The target is an Asp23/Gls24 family envelope stress response protein from Mycoplasmatota.

Target sequence (residues unprefixed): MTIQEIKTIFIDTLSATTGIVKLENPVLDIDIDKVSKDNEEKPLEDYISVTEMNGGYSFVIAVTLLEGVSAKFISSQLFKQLSLVLRKKKIKLINLTIIFKGVTK

Starting antibody Fv (heavy chain H: and light chain L:, each numbered sequentially): VH: EVQLVESGGGLVQPGGSLKLSCAASGFTVGYFNINWVRQAPGKGLEWVARIRAKLHAGDTYYADSVKDRFTISRDDSKNTAYLQMNNLKTEDTAVYYCARGESHGSNSFVYWGQGTLVTVSS VL: QTVVTQEPSLTVSPGGTVTLTCGSSTGAVTTSNYPNWVQQKPGQAPRGLIGSRNKRVSGTPARFSGSLLGGKAALTLSGVQPEDEAEYYCLLRYSRLWVFGGGTKLTVL

Here is the predicted structure of the unmutated complex.
């Protein structure tokens, strides 16, 4: 299974998750303005950082949540659902890091 | 298989309104950017409007030639995108296509519908 | 007022090589313009050939390749076939808006 195929599975899972409004660039350093200019309107797959390790995969994403949605609940729900989907494909989920960039109404 | 089917074209007088539909099958419309592109008879392609995927907050953008007259929207329950066209002008006469990219939120124009003809004439 | 410029027409023999170009009135075309190439045959809806980052769309024949060349986007056809006779549009993105070129009519003789 290719990295692109794994990212597609991830985006399908994210898009089905109630309470996530936007997937964002996970970059947090002082070059945010430069990165935003260069990465504006990139494919959603480009916002997912994937690393293969220890016979599985680790992910880093950044999101904006709907106001009133628990970050702890979303993290737990997404990890559980992604683990389930990947396990059916004999793929191990090692880690999921979610950066919460904000909330919107 | 990915399919896009436009409908709602027809004959309308200048100043009138028309709403086009882009029915999607084989994919969930809210996961992708959807574009409207038009082609006047015997002319080239002109980009009209875009609605971004839900994970890009569903933002909308318009060509200057149609801004404030046209509104792109999406109804996820019907798996359909729309183009509301108001205050139509004779220069809006064209075949209207909807198009989707290859991947989620991508900057490409891969899958196209068959188009629907809009004629704006007295 | 942004204009995207393509050759109005080009002619190539079967088996030959031709390069179509796509220039911008604002300056050199870069990857930040997300060049795309679209094919349209007479009486048909358009279809995508080359997407962002010069990536061939699934099902695009290997004889089609996209590149940046001399400050323009370029579509090169190597080993042209008769069925490649069509109109070819490029489109470039400027900020959040897309602009099509005028199209190149490719004749295969």

Every structure here is computed, and every statement about binding is a prediction rather than a measurement.

## Mutant 1

H:Y31→N in CDR-H1 and H:H104→P in CDR-H3 are together predicted to improve binding over the starting design. Where tyrosine rests against S15, asparagine meets I11 and hydrogen-bonds to D12 and S15 on a target helix. Proline gives up histidine's hydrogen bonds to D12 and E45 but keeps its packing against I11 and L44 and its backbone bond to L44. H:K54 also gains a bond to the S15 backbone. The new polar contacts may outweigh those lost, and both edits are carried forward.

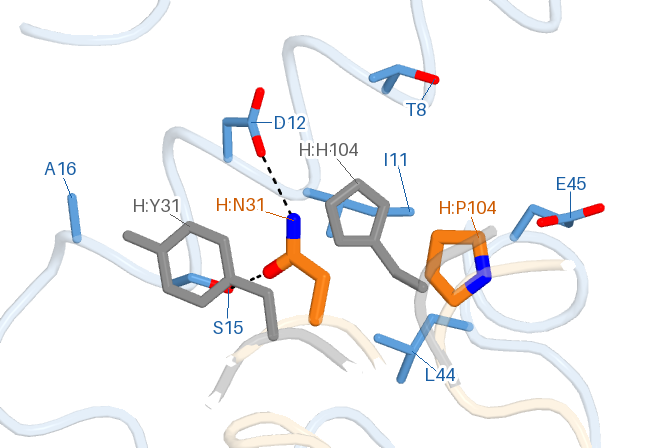
H:Y31→N and H:H104→P near I11, D12, S15 and L44, with old side chains gray, new ones orange and target residues blue. Throughout, dashed lines are the polar contacts of just the one model drawn; the text counts only contacts that most of the models share.

## Mutant 2

With H:N31→Y, H:G105→Y and L:S32→K, predicted affinity falls sharply, and no reliable complex emerges. The reversion removes the amide that bonds to D12 and S15, while a ring at H:105 may crowd E41 through L44, which glycine only grazes.

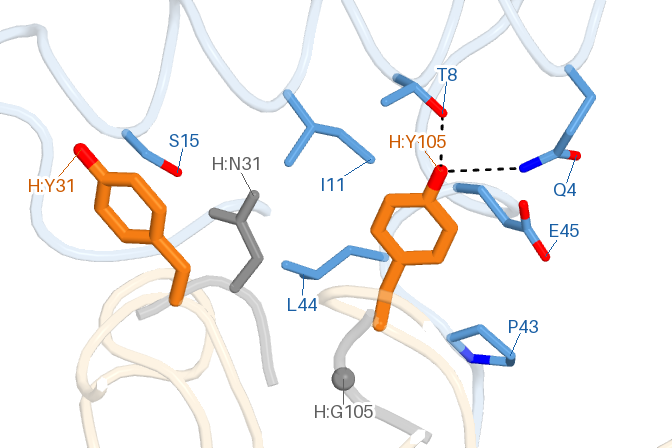
H:G105→Y and H:N31→Y beside I11, S15, P43 and L44.

## Mutant 3

The combination of H:H56→D, H:S103→W and L:R93→Y ranks far lower than the best design so far. Aspartate retains contact with L44 but loses Y47 and the bond to the K42 backbone. Tyrosine still touches E41 but cannot replace arginine's salt bridge. Although tryptophan reaches Q4, contacts with I11, S15 and L44 disappear elsewhere, suggesting a broadly disturbed fit.

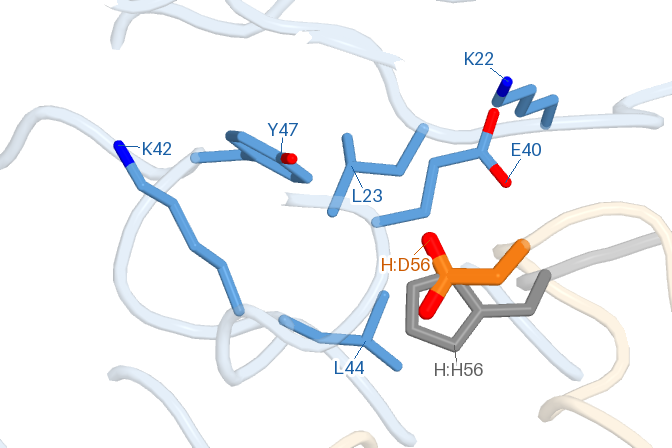
H:H56→D among K42, L44 and Y47.

## Mutant 4

H:N33→Y, H:H56→I and H:S106→I are predicted to impair binding severely. The antibody cannot be placed with confidence, so any explanation is tentative. Isoleucine lacks histidine's ability to hydrogen-bond through its side chain to the K42 backbone, and the other edits add bulk beside E41 and P43.

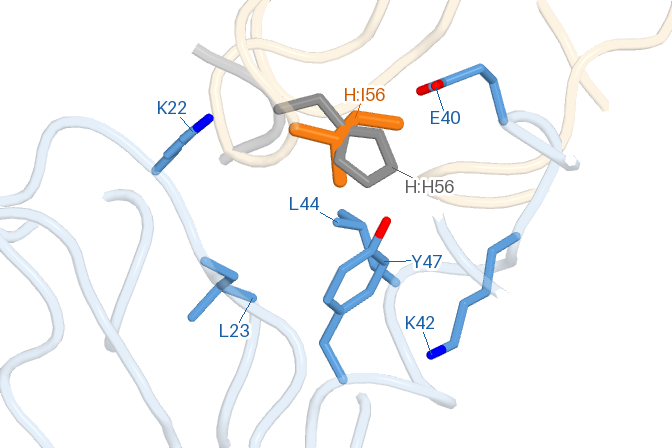
H:H56→I with K42, L44 and Y47.

## Mutant 5

After L:Y34→D, L:K55→T and L:R96→G, one in each light-chain CDR, predicted affinity rises. L:34 loses its hydrogen bond to the D38 backbone, while neither replaced basic residue has a steady target contact in the best design so far. Elsewhere, H:R52 gains packing against E41, L:R93 bonds to the N39 backbone, and H:S106 eases away from P43. Smaller neighbours may let those arginines settle against the target. All three edits are kept.

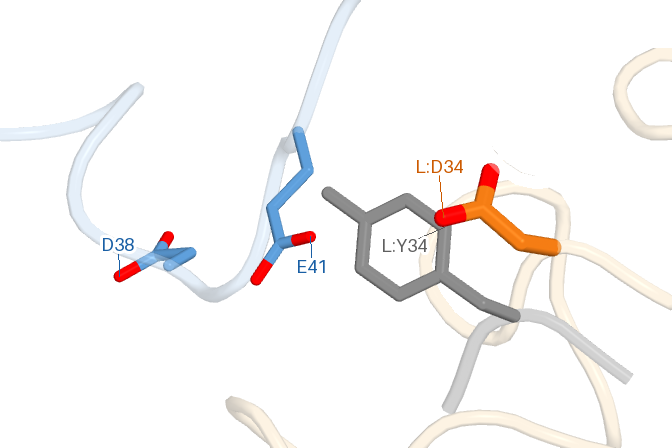
L:Y34→D beside D38 and E41.

## Mutant 6

L:S32→Y and L:R53→S leave predicted affinity essentially unchanged. The CDR-L1 tyrosine gains packing against E40, while the CDR-L2 serine forfeits the salt bridge to D46. The effects may cancel, or both may be small. Neither edit is retained.

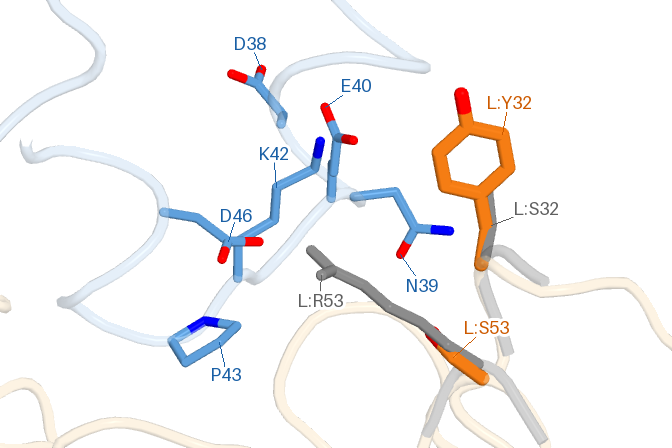
L:S32→Y and L:R53→S near E40 and D46.

## Mutant 7

Pairing H:L55→K with L:G96→Y gives a design far inferior by the score, with no dependable binding geometry. The CDR-H2 leucine normally lies against L14, S15 and L44, its backbone bonded to L23. A charge is probably costly in this largely nonpolar patch, though the tyrosine near E41 may also interfere.

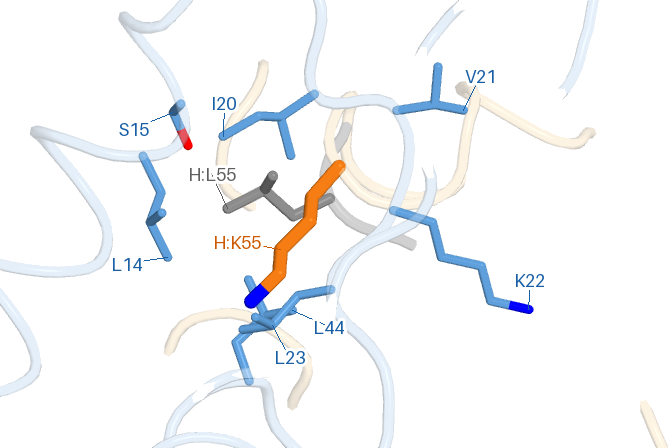
H:L55→K laid onto the earlier design's pose, near L14, S15, L23 and L44.

## Mutant 8

The mutant bearing H:G58→S, H:S106→G and L:L97→V ranks higher and becomes the best design so far. The contacts do not explain the gain. H:58 and L:97 make no consistent target contact before or after, H:106 still only brushes P43, and H:P104 loses its packing against L44.

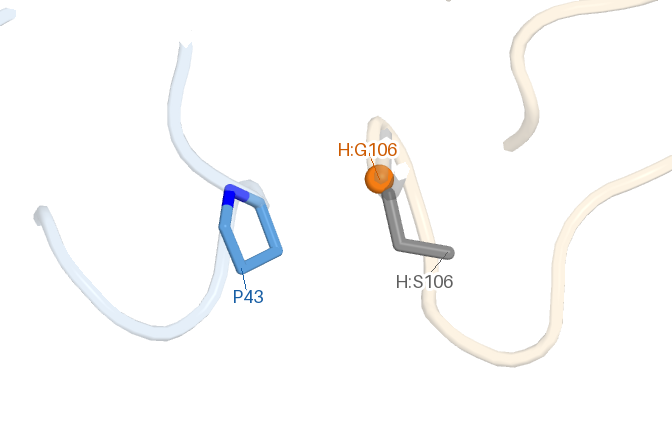
H:S106→G next to P43.

## Mutant 9

When H:R50→E, H:G105→Y and H:N107→F are introduced, predicted affinity falls steeply and the pose becomes uncertain. H:R50 ordinarily forms a salt bridge with E41, and H:N107 hydrogen-bonds to it. Replacing these partners with a like charge and a nonpolar ring plausibly leaves the carboxylate poorly accommodated, and H:Y105 may add crowding.

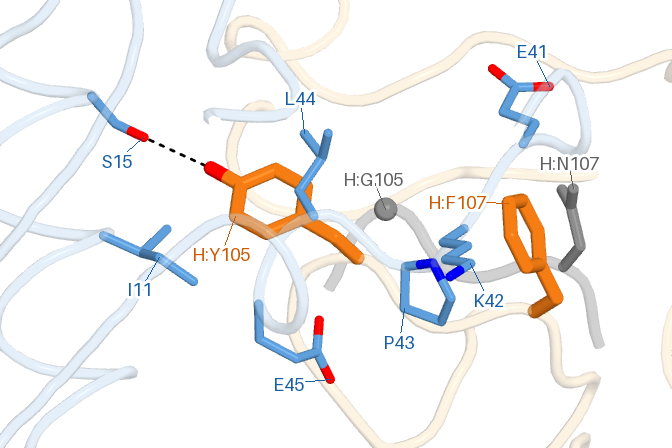
H:G105→Y and H:N107→F along E41, K42, P43 and L44.

## Mutant 10

H:R52→Y with H:S103→Y is predicted to impair binding. H:Y52 stays against E41 and hydrogen-bonds to E40, but the salt bridges to E41 from both H:R52 and H:R50 vanish. H:N107 shifts its bond to the E41 backbone, and H:Y103, like serine, only skims P43 and E45. The rearranged contacts seem a poor substitute for charge pairing.

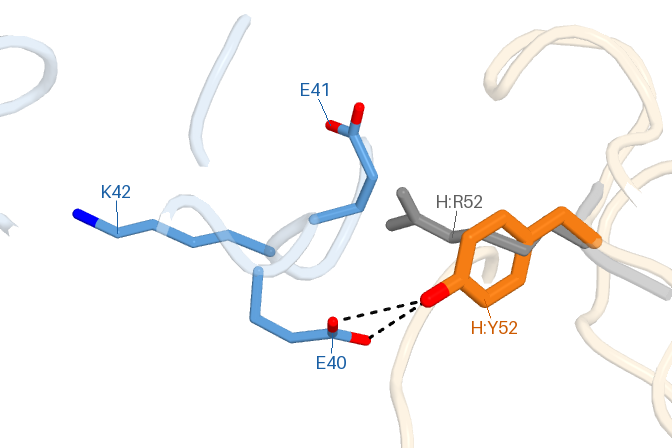
H:R52→Y near E40, E41 and K42.

## Mutant 11

Combining H:N31→V, H:G105→I and L:D34→Y yields a design that ranks much lower and lacks a trustworthy pose. Valine cannot reproduce asparagine's side-chain hydrogen bonds to the helix. Isoleucine at H:105 fares like tyrosine, consistent with little room there, although that position is never edited alone.

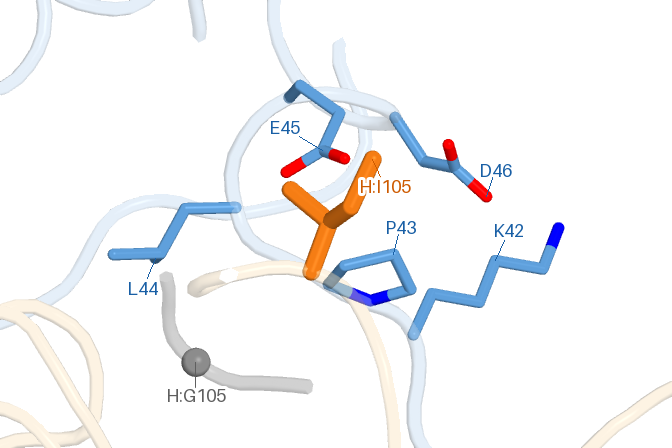
H:G105→I superimposed on the earlier design's pose, beside K42, P43 and L44.

## Mutant 12

With H:L55→F, H:G106→Y and L:D34→Y, the design is markedly inferior by the score. Yet phenylalanine keeps leucine's contacts and adds I20 and L23, while H:Y106 spreads across E41, K42 and P43. L:Y34 makes only glancing contact. The contacts do not account for the decline, and they show that more packing need not mean a better prediction.

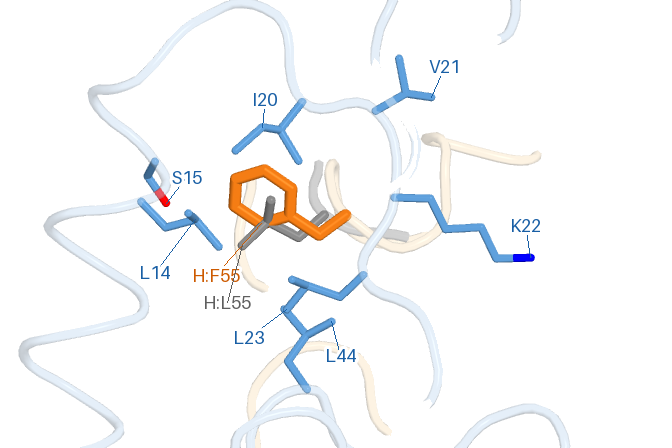
H:L55→F among L14, I20, L23 and L44.

## Mutant 13

H:A53→P, H:L55→F and L:G96→D are predicted to impair binding greatly, and the modelled complex is unreliable. Proline could distort CDR-H2, phenylalanine may fit less well than leucine, and aspartate brings negative charge close to E41. These possibilities cannot be separated.

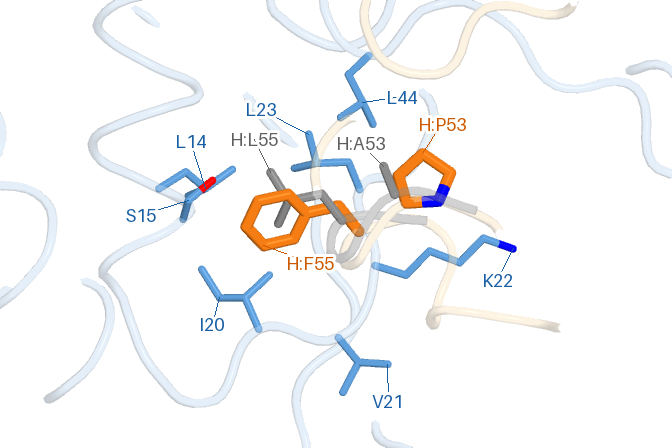
H:A53→P and H:L55→F near L14, L23 and L44.

## Mutant 14

On introducing H:A57→V and L:R93→N, predicted affinity falls. Valine touches K22, but alanine's backbone hydrogen bond to the strand residue V21 is gone. In CDR-L3, the shorter, neutral asparagine loses arginine's hold on N39 and E41, and H:R52 also disengages from E41. Either the strand bond or the charge pairing could underlie the drop.

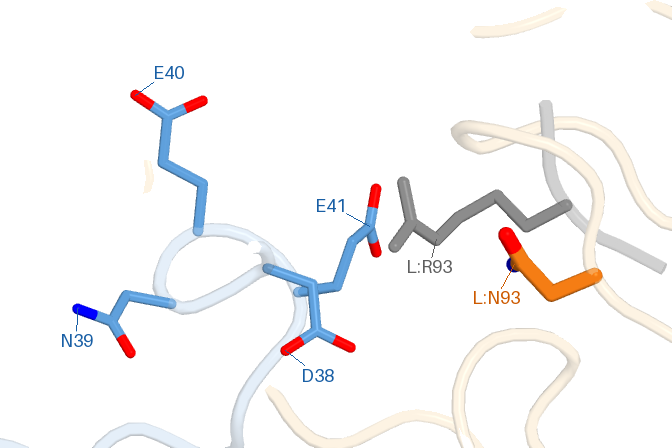
L:R93→N beside N39, E40 and E41.

## Mutant 15

The edits H:S103→M, L:S95→V and L:G96→L produce a mutant that ranks far lower. Methionine and valine turn light contacts into packing against P43 and N39 respectively, while leucine scarcely meets E41. H:N107 now rests against E41 without hydrogen-bonding to it. Nonpolar bulk may suit this mostly polar stretch poorly, though the size of the fall is hard to explain.

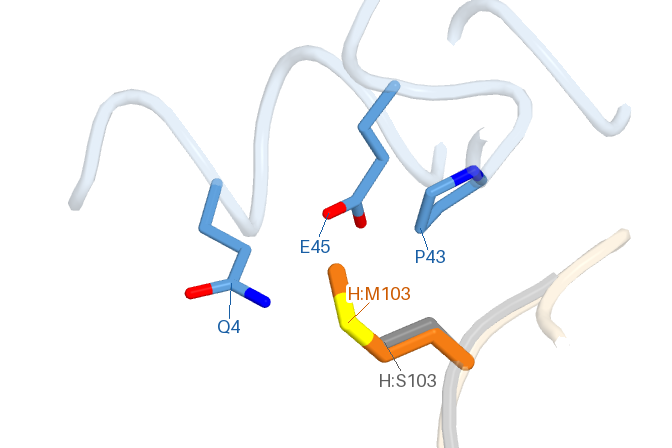
H:S103→M with Q4, P43 and E45.

## Mutant 16

For H:K54→W, H:A57→I and H:P104→V, predicted affinity falls a long way, and no convincing pose is found. The original residues hydrogen-bond to the backbones of S15, V21 and L44 respectively. Such bonds depend on precise loop geometry, which bulkier side chains and the loss of proline's rigidity may upset.

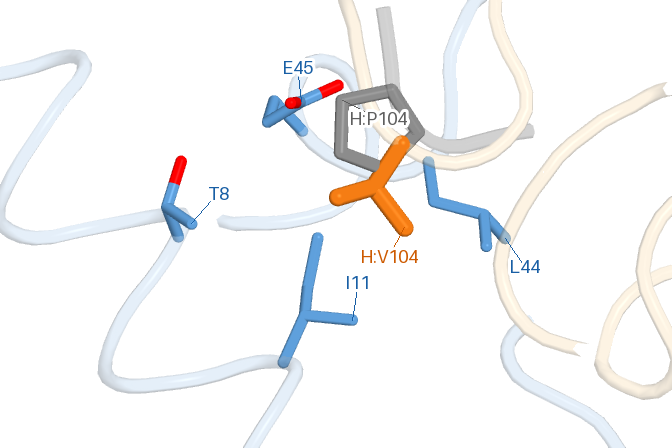
H:P104→V near I11, L44 and E45.

## Mutant 17

H:G106→Y together with L:S95→T is inferior by the score. Tyrosine lies against P43 and H:P104 regains packing with L44, while threonine loses serine's faint contacts with N39 and E41. The contacts again offer no clear cause. The drop is milder than in mutant 12, which shares H:G106→Y, suggesting that the other edits there carry a cost of their own.

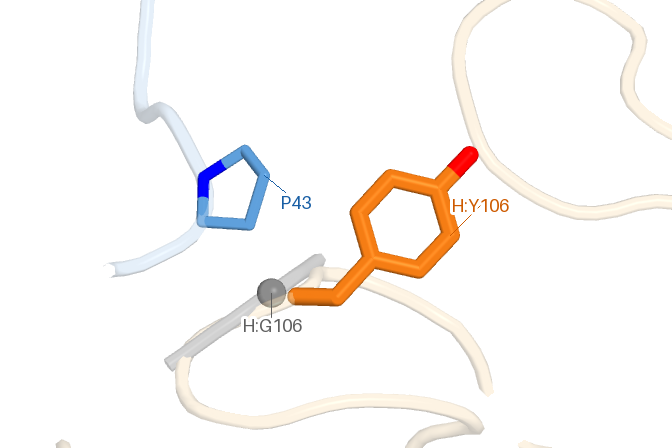
H:G106→Y beside P43.

## The final design and what the target favors

The overall best design is mutant 8, which ranks far higher than the start and has a confidently predicted interface. It carries H:Y31→N, H:G58→S, H:H104→P, H:S106→G, L:Y34→D, L:K55→T, L:R96→G and L:L97→V.

Final sequence: VH: EVQLVESGGGLVQPGGSLKLSCAASGFTVGNFNINWVRQAPGKGLEWVARIRAKLHASDTYYADSVKDRFTISRDDSKNTAYLQMNNLKTEDTAVYYCARGESPGGNSFVYWGQGTLVTVSS VL: QTVVTQEPSLTVSPGGTVTLTCGSSTGAVTTSNDPNWVQQKPGQAPRGLIGSRNTRVSGTPARFSGSLLGGKAALTLSGVQPEDEAEYYCLLRYSGVWVFGGGTKLTVL

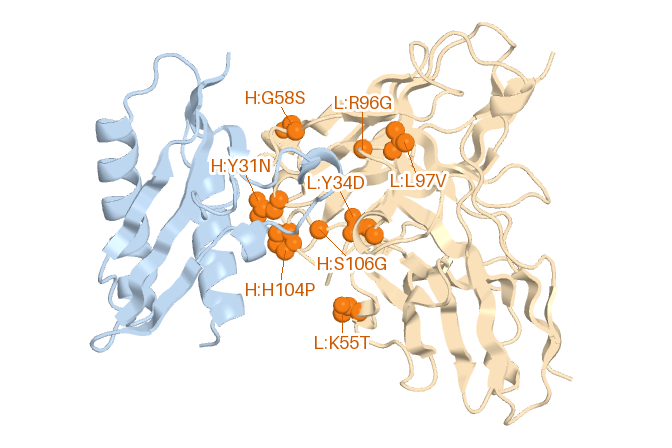
The whole final complex, with the target pale blue, the binder pale orange and side chains that differ from the start shown as orange spheres.

Because the edits come in groups, preferences at single positions remain inferences. The predictions favor a positively charged, polar site around target E41, with arginines at H:50, H:52 and L:93 and a hydrogen-bonding asparagine at H:107. Every mutant that replaces one of these ranks lower. The salt bridge from L:R53 to D46 appears more dispensable, at least when L:32 gains contact with E40.

On the nonpolar surface, the predictions favor leucine at H:55 against L14 and L44, histidine at H:56 to meet L44 and Y47 while bonding to the K42 backbone, and proline at H:104 against I11. They also favor a small polar side chain at H:31 for D12 and S15, and loops that preserve the bonds from H:K54, H:L55, H:A57 and H:P104 to the target backbone.

Small residues are preferred beside the target's N39 to E45 stretch: serine at H:103 and glycine at H:105, H:106 and L:96. The predictions argue against enlarging these positions, putting a charge or an aromatic ring at H:55, or trading the polar partners of E41 for additional packing.